# Antibody mutations at a tyrosine loop of a YdeI/OmpD-associated protein

A tyrosine sat in a short loop at the chosen site, flanked by helices rich in charged side chains. The target was a YdeI/OmpD-associated family protein from Bacteroidota, possibly a single domain of it, and the binder was an antibody Fv. All structures and binding outcomes were computed predictions, and none was measured.

Target sequence: MEELIIPEDLDEAFQHYAGSKEYFLGLSKSVKKMMLQWIVLAKRPDTRKKRIDEIAARAAEKDRPKQFQ

Starting design: VH: EVKLEESGGGLVQPGGSLKLSCAASGFTIDDYHMSWVRQTPDKRLELVAATMPIIDKTYYPDSVKGRFTISRDRAKNTLYLQMSSLKSEDTAMYYCTRSEYRPAYRIDYWGQGTLVTVSA VL: DIVMTQSQKFMSTSVGDRVTVTCKASQNIGNYLAWYQQKPGQSPKGLIYSATTRFSGVPDRFIGSGSGTDFTLTISNVQSGDLAEYFCQQYYNGLLTFGAGTKLELK

Predicted complex (target, then binder):
Amino acid sequence: MEELIIPEDLDEAFQHYAGSKEYFLGLSKSVKKMMLQWIVLAKRPDTRKKRIDEIAARAAEKDRPKQFQ
Amino acid sequence: EVKLEESGGGLVQPGGSLKLSCAASGFTIDDYHMSWVRQTPDKRLELVAATMPIIDKTYYPDSVKGRFTISRDRAKNTLYLQMSSLKSEDTAMYYCTRSEYRPAYRIDYWGQGTLVTVSA
Amino acid sequence: DIVMTQSQKFMSTSVGDRVTVTCKASQNIGNYLAWYQQKPGQSPKGLIYSATTRFSGVPDRFIGSGSGTDFTLTISNVQSGDLAEYFCQQYYNGLLTFGAGTKLELK
Repeated sequence: MEELIIPEDLDEAFQHYAGSKEYFLGLSKSVKKMMLQWIVLAKRPDTRKKRIDEIAARAAEKDRPKQFQ
Repeated sequence: EVKLEESGGGLVQPGGSLKLSCAASGFTIDDYHMSWVRQTPDKRLELVAATMPIIDKTYYPDSVKGRFTISRDRAKNTLYLQMSSLKSEDTAMYYCTRSEYRPAYRIDYWGQGTLVTVSA
Repeated sequence: DIVMTQSQKFMSTSVGDRVTVTCKASQNIGNYLAWYQQKPGQSPKGLIYSATTRFSGVPDRFIGSGSGTDFTLTISNVQSGDLAEYFCQQYYNGLLTFGAGTKLELK
């Protein structure tokens, strides 16, 4: 049985946004998997960073990137 | 060199309007959290507007909501604060501030400030 | 709204002393707290973020501590250049609030 693993850089970003990790963990497994896939698909480090920052910042507002609504 | 240069302050009567500008150099304002923080004559600091471009969000405390509008001009790399229905309680030094995405909302640069005086 | 309380408005000190500035939050804010220094006639300047982490270039005699609701800024070996006003600020959410400040003065 596989569990979703939060990457270290995403977990670090959550630490800077109150309530963000709790919101993310409360999402369905399929939504979390799509968002983690979106991070993995970034080929450039700056693209990966922007995607992580958006996920964490939106999660603090109890929201997610628009493509995962 | 990161620089934030505020302008547009001055003396205005109650009920008046004023638009503050913050010219930014050394960075692109869309890549940061930007805010306006005022310091009243009793030295108290108060956020009056903030923008968070990465999630297209703005924040206003109740004391100015509906009267103040934060905006920016990407081509000029300039942040604005449109103030209307000004009250004597709005008299303050207005600072333009910058925060990085991480940690969010901690302010790493403050401008020199521009003074707004609201008096009859 | 999150109210930040700095109960000491003024503190008298001498060069070489150790002083502690306190800040209390009206609710648990974790470590989402910053400290700013403002010298007379100047804009505020960042000292501490994440409750304990110094901004770049800040001397290690400035020590932030605390979490949750109770926070302190300790200044060891006070220098004349440390005579300023100190503000705590929460950033638990996007509606930032500040303490009223603590002014450090010479005896």

Heavy- and light-chain residues carry the prefixes H: and L:, and target residues have none. Numbering is sequential along each chain. Each design was built from, and compared with, the best one so far, called the working design.

## H:R102Y

H:R102Y, in CDR-H3, was predicted to be very harmful. The arginine had formed salt bridges with E12 and D53 and rested against A13 and H16. The tyrosine variant could not be placed reliably, probably because a neutral ring cannot pair with these acids.

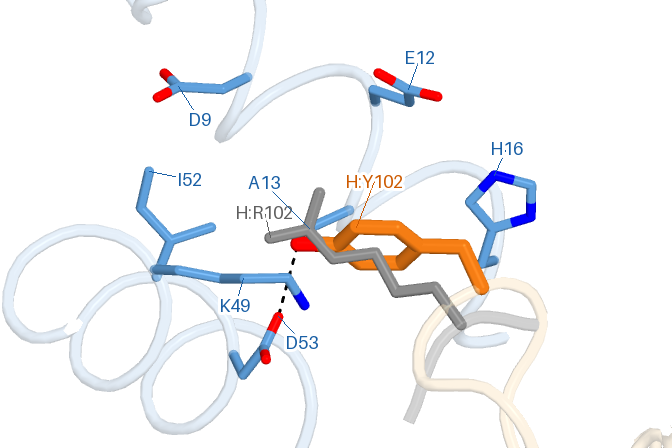
H:R102Y near E12, A13, H16 and D53, with the old side chain gray, the new one orange and target residues blue. In every panel, a dashed line is a polar contact in that particular model; the text goes by what most predictions agree on, which may be fewer bonds.

## H:R102Q

The prediction for H:R102Q was harmful. Glutamine still touched H16 and made a hydrogen bond to D53, but both salt bridges were gone. Its amide appeared to replace only part of the arginine's polar role.

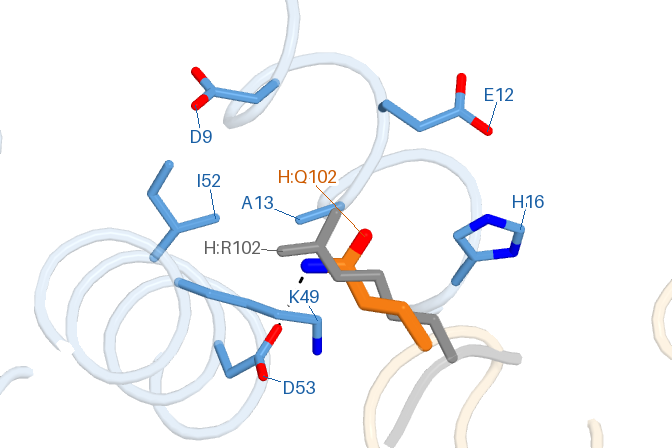
H:R102Q with E12, H16 and D53.

## H:P103D/L:Y32V

Together, H:P103D/L:Y32V were predicted to be strongly harmful. H:P103 had lain against H16, while L:Y32 in CDR-L1 had covered H16, Y17 and A18 and hydrogen-bonded to the backbone of Q15 and A18. No dependable pose remained. Valine lacks the ring and hydroxyl, and aspartate added charge near an acidic helix, so either could have been responsible.

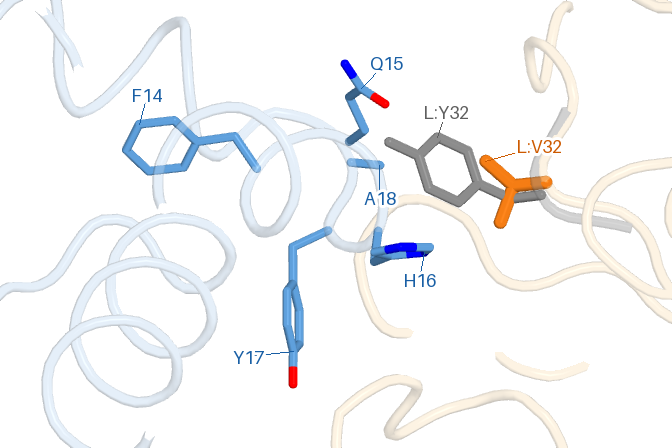
L:Y32V, overlaid on the earlier design's pose, beside Q15, H16, Y17 and A18.

## H:R102K

H:R102K was predicted to do severe harm. Although lysine kept the positive charge, the model no longer settled on a binding position. Spanning E12 and D53 may require arginine's longer reach and broad guanidinium group.

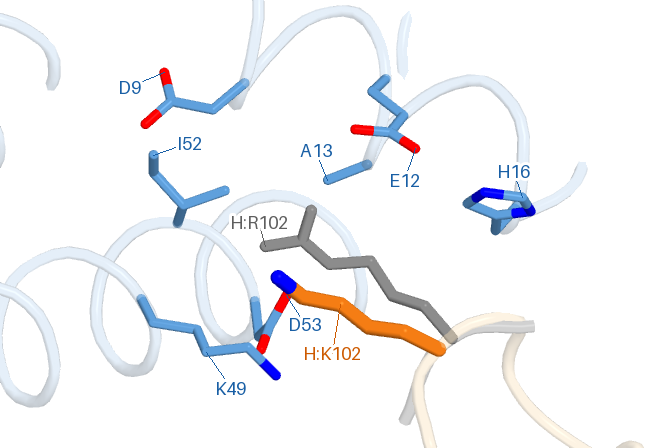
H:R102K with E12, A13 and D53.

## H:I55L/L:Y92G

The pair H:I55L/L:Y92G was predicted to be highly harmful. H:I55 in CDR-H2 had fitted against E54, A57 and R58, and L:Y92 in CDR-L3 against A18. Reshaping one side chain and removing the other left the pose uncertain, and their effects could not be separated.

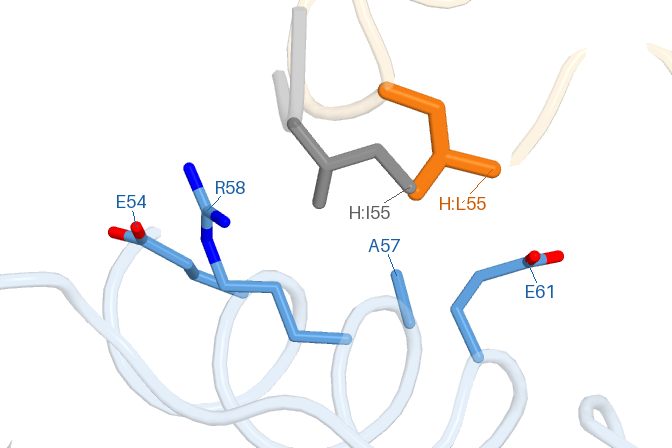
H:I55L beside E54, A57 and R58.

## H:P103Y

H:P103Y was predicted to be helpful and became the working design. Tyrosine kept the proline's contact with H16, plausibly offering the histidine a broader surface. New contacts joined H:Y101 to A57, H:A104 to H16 and H:Y105 to Y17, while those of H:M52 with Y17, H:I54 with D53 and H:R102 with H16 disappeared. The benefit may therefore have come partly from CDR-H3 settling differently.

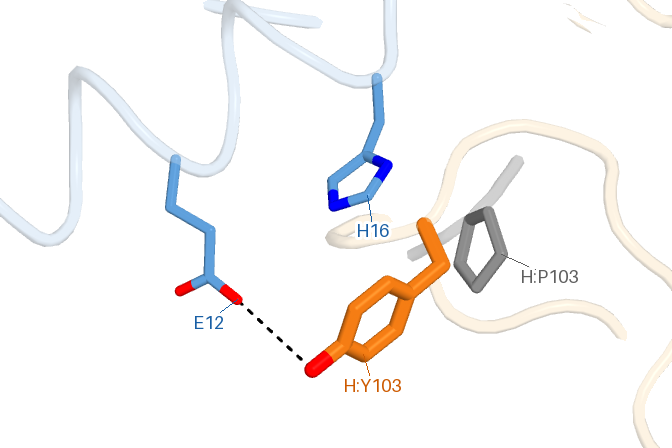
H:P103Y next to E12 and H16.

## H:R102F

A large harmful effect was predicted for H:R102F. In the working design, arginine still bridged E12 and D53 and touched A13. Phenylalanine offered neither charge nor hydrogen-bond donors, which likely explained why no credible complex emerged.

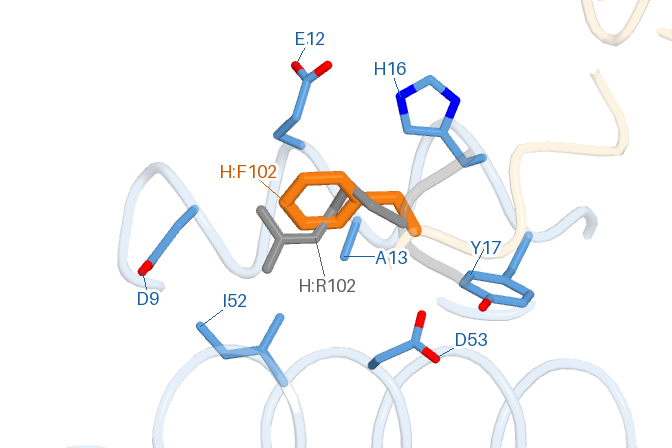
H:R102F among E12, A13, H16 and D53.

## H:Y59S/L:L96F

H:Y59S/L:L96F was predicted to be helpful, and both mutations were carried forward. Serine gave up the hydrogen bond from H:Y59, in CDR-H2, to E61, and L:96 in CDR-L3 had no stable target contact before or after. The contacts of H:I55 with E54, H:Y101 with A57 and H:A104 with H16 also lapsed. These changes did not explain the gain, and neither mutation could be credited alone.

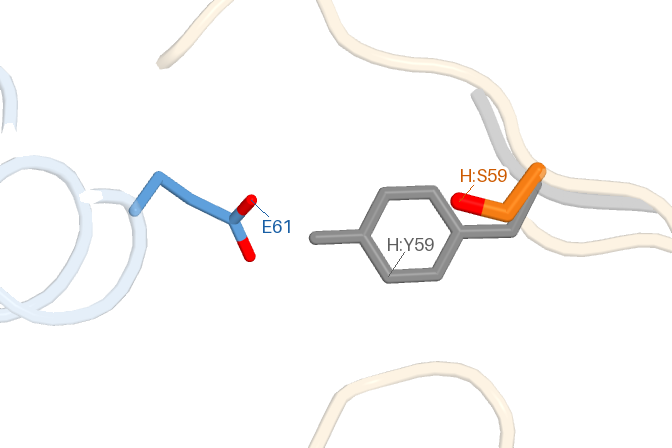
H:Y59S near E61.

## H:I54E

In CDR-H2, H:I54E was predicted to be very harmful. Isoleucine had leaned on K50, D53 and E54, whereas the glutamate variant had no trustworthy pose. Repulsion from D53 and E54 probably outweighed any attraction to K50.

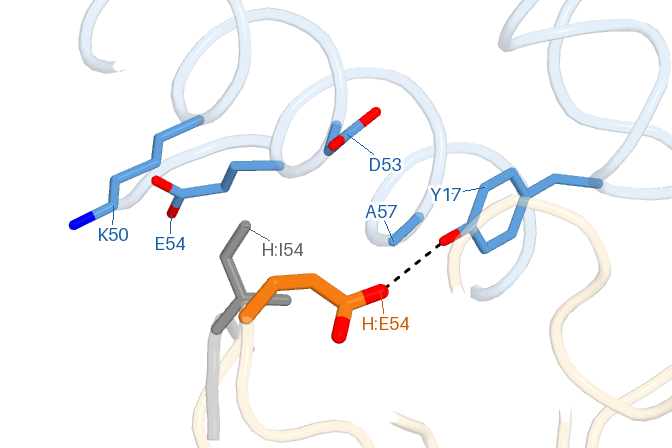
H:I54E facing K50, D53 and E54.

## L:Y32G

L:Y32G, too, was predicted to be severely harmful, and the binder's placement became unreliable. Glycine removed both the ring that lay over H16, Y17 and A18 and the hydroxyl available to the target backbone. This single mutation suggested that the tyrosine helped anchor the loop.

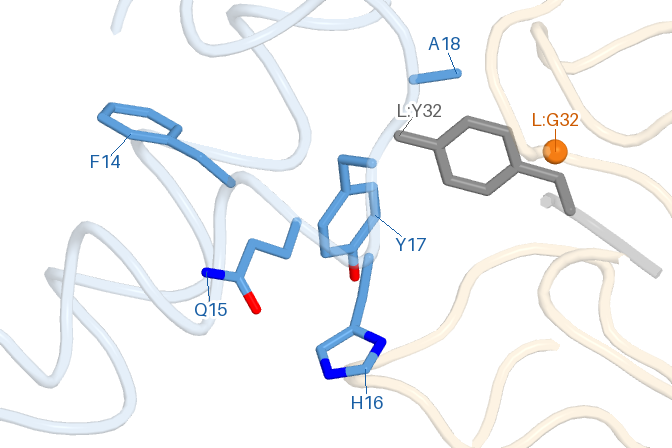
L:Y32G beside Q15, H16, Y17 and A18.

## H:I54V/H:Y105R

The combination H:I54V/H:Y105R was predicted to be strongly harmful. The shorter valine kept D53 and E54 but no longer reached K50, and H:105 in CDR-H3 traded its contact with Y17 for a salt bridge to E61. H:H33 gained contact with Y17, but the H:D31–K50 salt bridge broke and H:R102 lost E12 and A13. The new ion pair apparently did not compensate, though neither mutation was isolated.

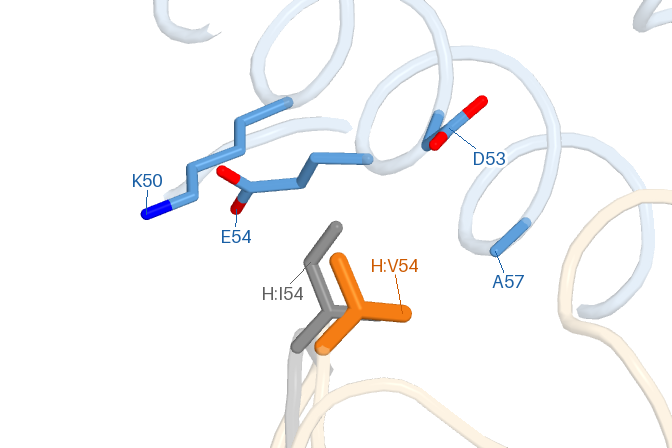
H:I54V with K50, D53 and E54.

## H:I55P

For H:I55P, the predicted effect was very harmful. Isoleucine had been nestled against A57 and R58, and the proline variant could not be docked with confidence. Proline may have both reduced this nonpolar contact and distorted CDR-H2.

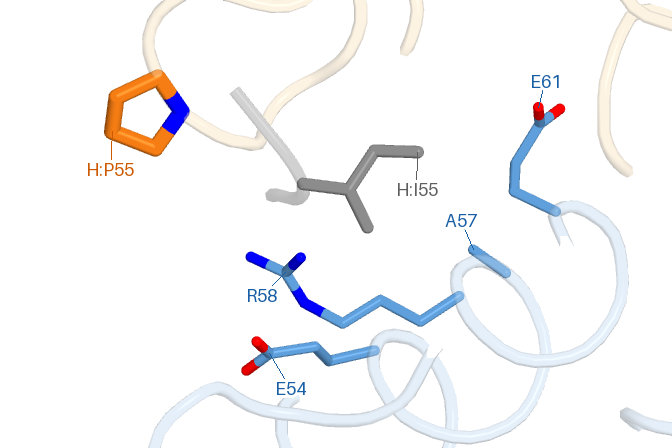
H:I55P, overlaid on the earlier design's pose, near A57 and R58.

## H:Y105N

H:Y105N was predicted to be highly harmful. Where tyrosine had rested against Y17, asparagine only grazed H16 and Y17. H:R102 lost E12 and A13 and lay against the like-charged K49, and the H:D31–K50 salt bridge broke. The aromatic contact thus seemed to help position other parts of the interface.

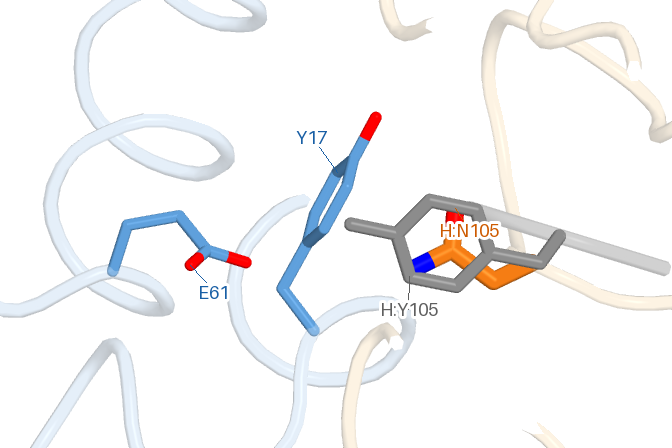
H:Y105N with Y17 and E61.

## L:G94P

L:G94P, in CDR-L3, was predicted to be helpful and joined the working design. Glycine had made no lasting target contact, whereas proline sat against E61, and H:K57 lost its nonpolar contact with that residue. The ring plausibly added surface while stiffening the loop.

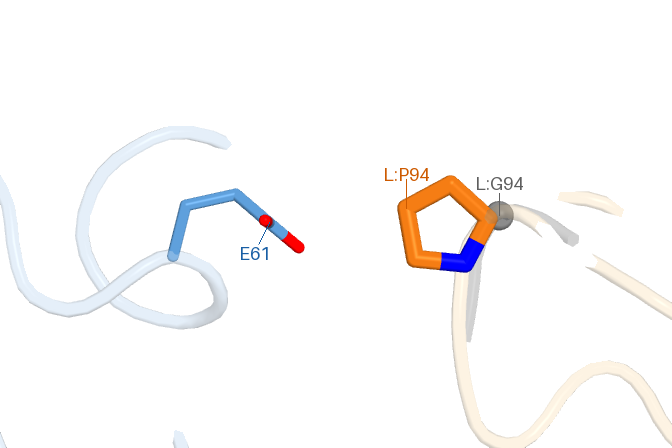
L:G94P beside E61.

## H:Y105R/L:P94G

H:Y105R/L:P94G was predicted to be very harmful. H:105 left Y17 without finding a steady partner, L:94 lost E61, and H:I54 lost D53. The drop was larger than the earlier gain from the proline, suggesting that replacing the tyrosine had a cost of its own.

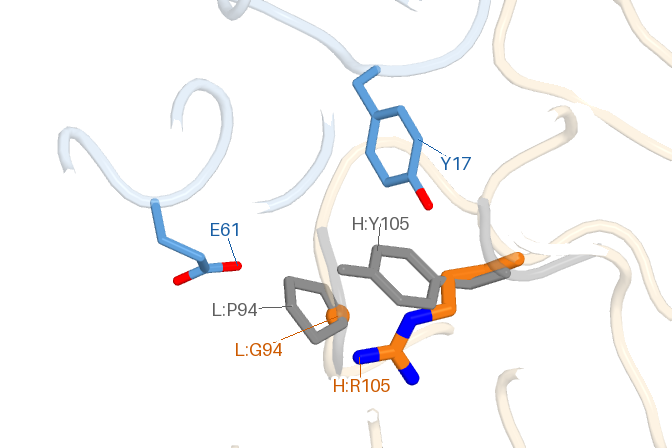
H:Y105R/L:P94G with Y17 and E61.

## L:Y32P/L:P94F

The double mutation L:Y32P/L:P94F was predicted to be harmful. L:32 lost its backbone hydrogen bonds and only brushed A18, while phenylalanine at L:94 scarcely met E61. H:K57 and H:A104 regained close contact with E61 and H16, respectively. Both mutated positions had thinner contacts, but it was unclear why this design fared less badly than L:Y32G.

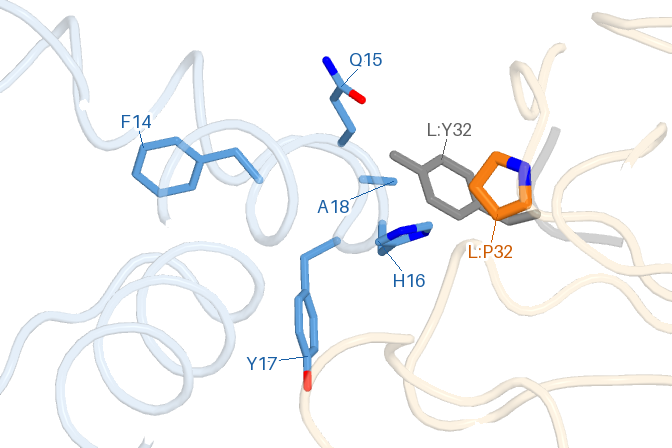
L:Y32P near Q15, H16, Y17 and A18.

## H:I55K/H:R102M

H:I55K/H:R102M was predicted to be severely harmful and yielded no reliable pose. Lysine put a positive charge where isoleucine had met A57 and R58, and methionine could not replace the salt bridges to E12 and D53. Both were plausible causes.

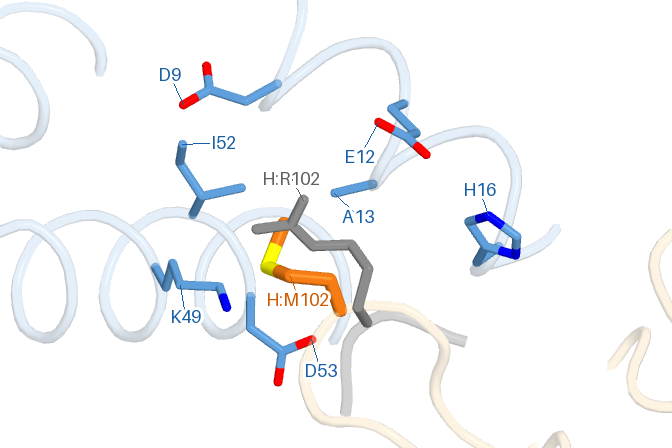
H:R102M with E12, A13 and D53.

## The final design

The best design carried H:Y59S/H:P103Y/L:G94P/L:L96F. Its interface was modelled with confidence, and its predicted binding was far better than that of the starting design.

Final sequence: VH: EVKLEESGGGLVQPGGSLKLSCAASGFTIDDYHMSWVRQTPDKRLELVAATMPIIDKTSYPDSVKGRFTISRDRAKNTLYLQMSSLKSEDTAMYYCTRSEYRYAYRIDYWGQGTLVTVSA VL: DIVMTQSQKFMSTSVGDRVTVTCKASQNIGNYLAWYQQKPGQSPKGLIYSATTRFSGVPDRFIGSGSGTDFTLTISNVQSGDLAEYFCQQYYNPLFTFGAGTKLELK

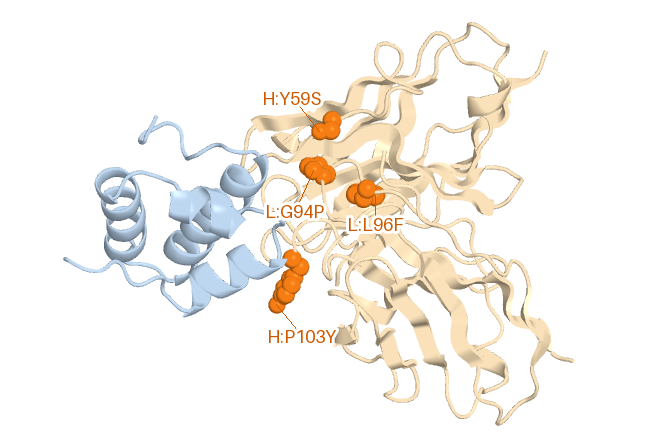
The whole final complex, with the target pale blue, the binder pale orange and side chains that differ from the start as orange spheres.

## What the target wants from a binder

The predictions favored arginine at H:102, bridging E12 and D53. Every substitute tried did worse, including lysine. They also favored aromatic cover around H16, Y17 and A18, with tyrosines at L:32, H:103 and H:105, and L:Y32 hydrogen-bonding to the target backbone. H:H33, H:Y101, H:A104 and L:Y92 contacted this region too, but none was tested alone.

Along the helix from D53 to E61, the predictions favored isoleucines at H:54 and H:55 and proline at L:94, with H:K57 retaining a salt bridge to E61. The H:Y59 hydrogen bond was dispensable, at least alongside L:L96F. They argued against an acid at H:54, proline at H:55, and giving up the rings at L:32 or H:105. Despite the site's many acidic residues, designs that added positive charge at H:55 or H:105 fared poorly, although each also carried another mutation.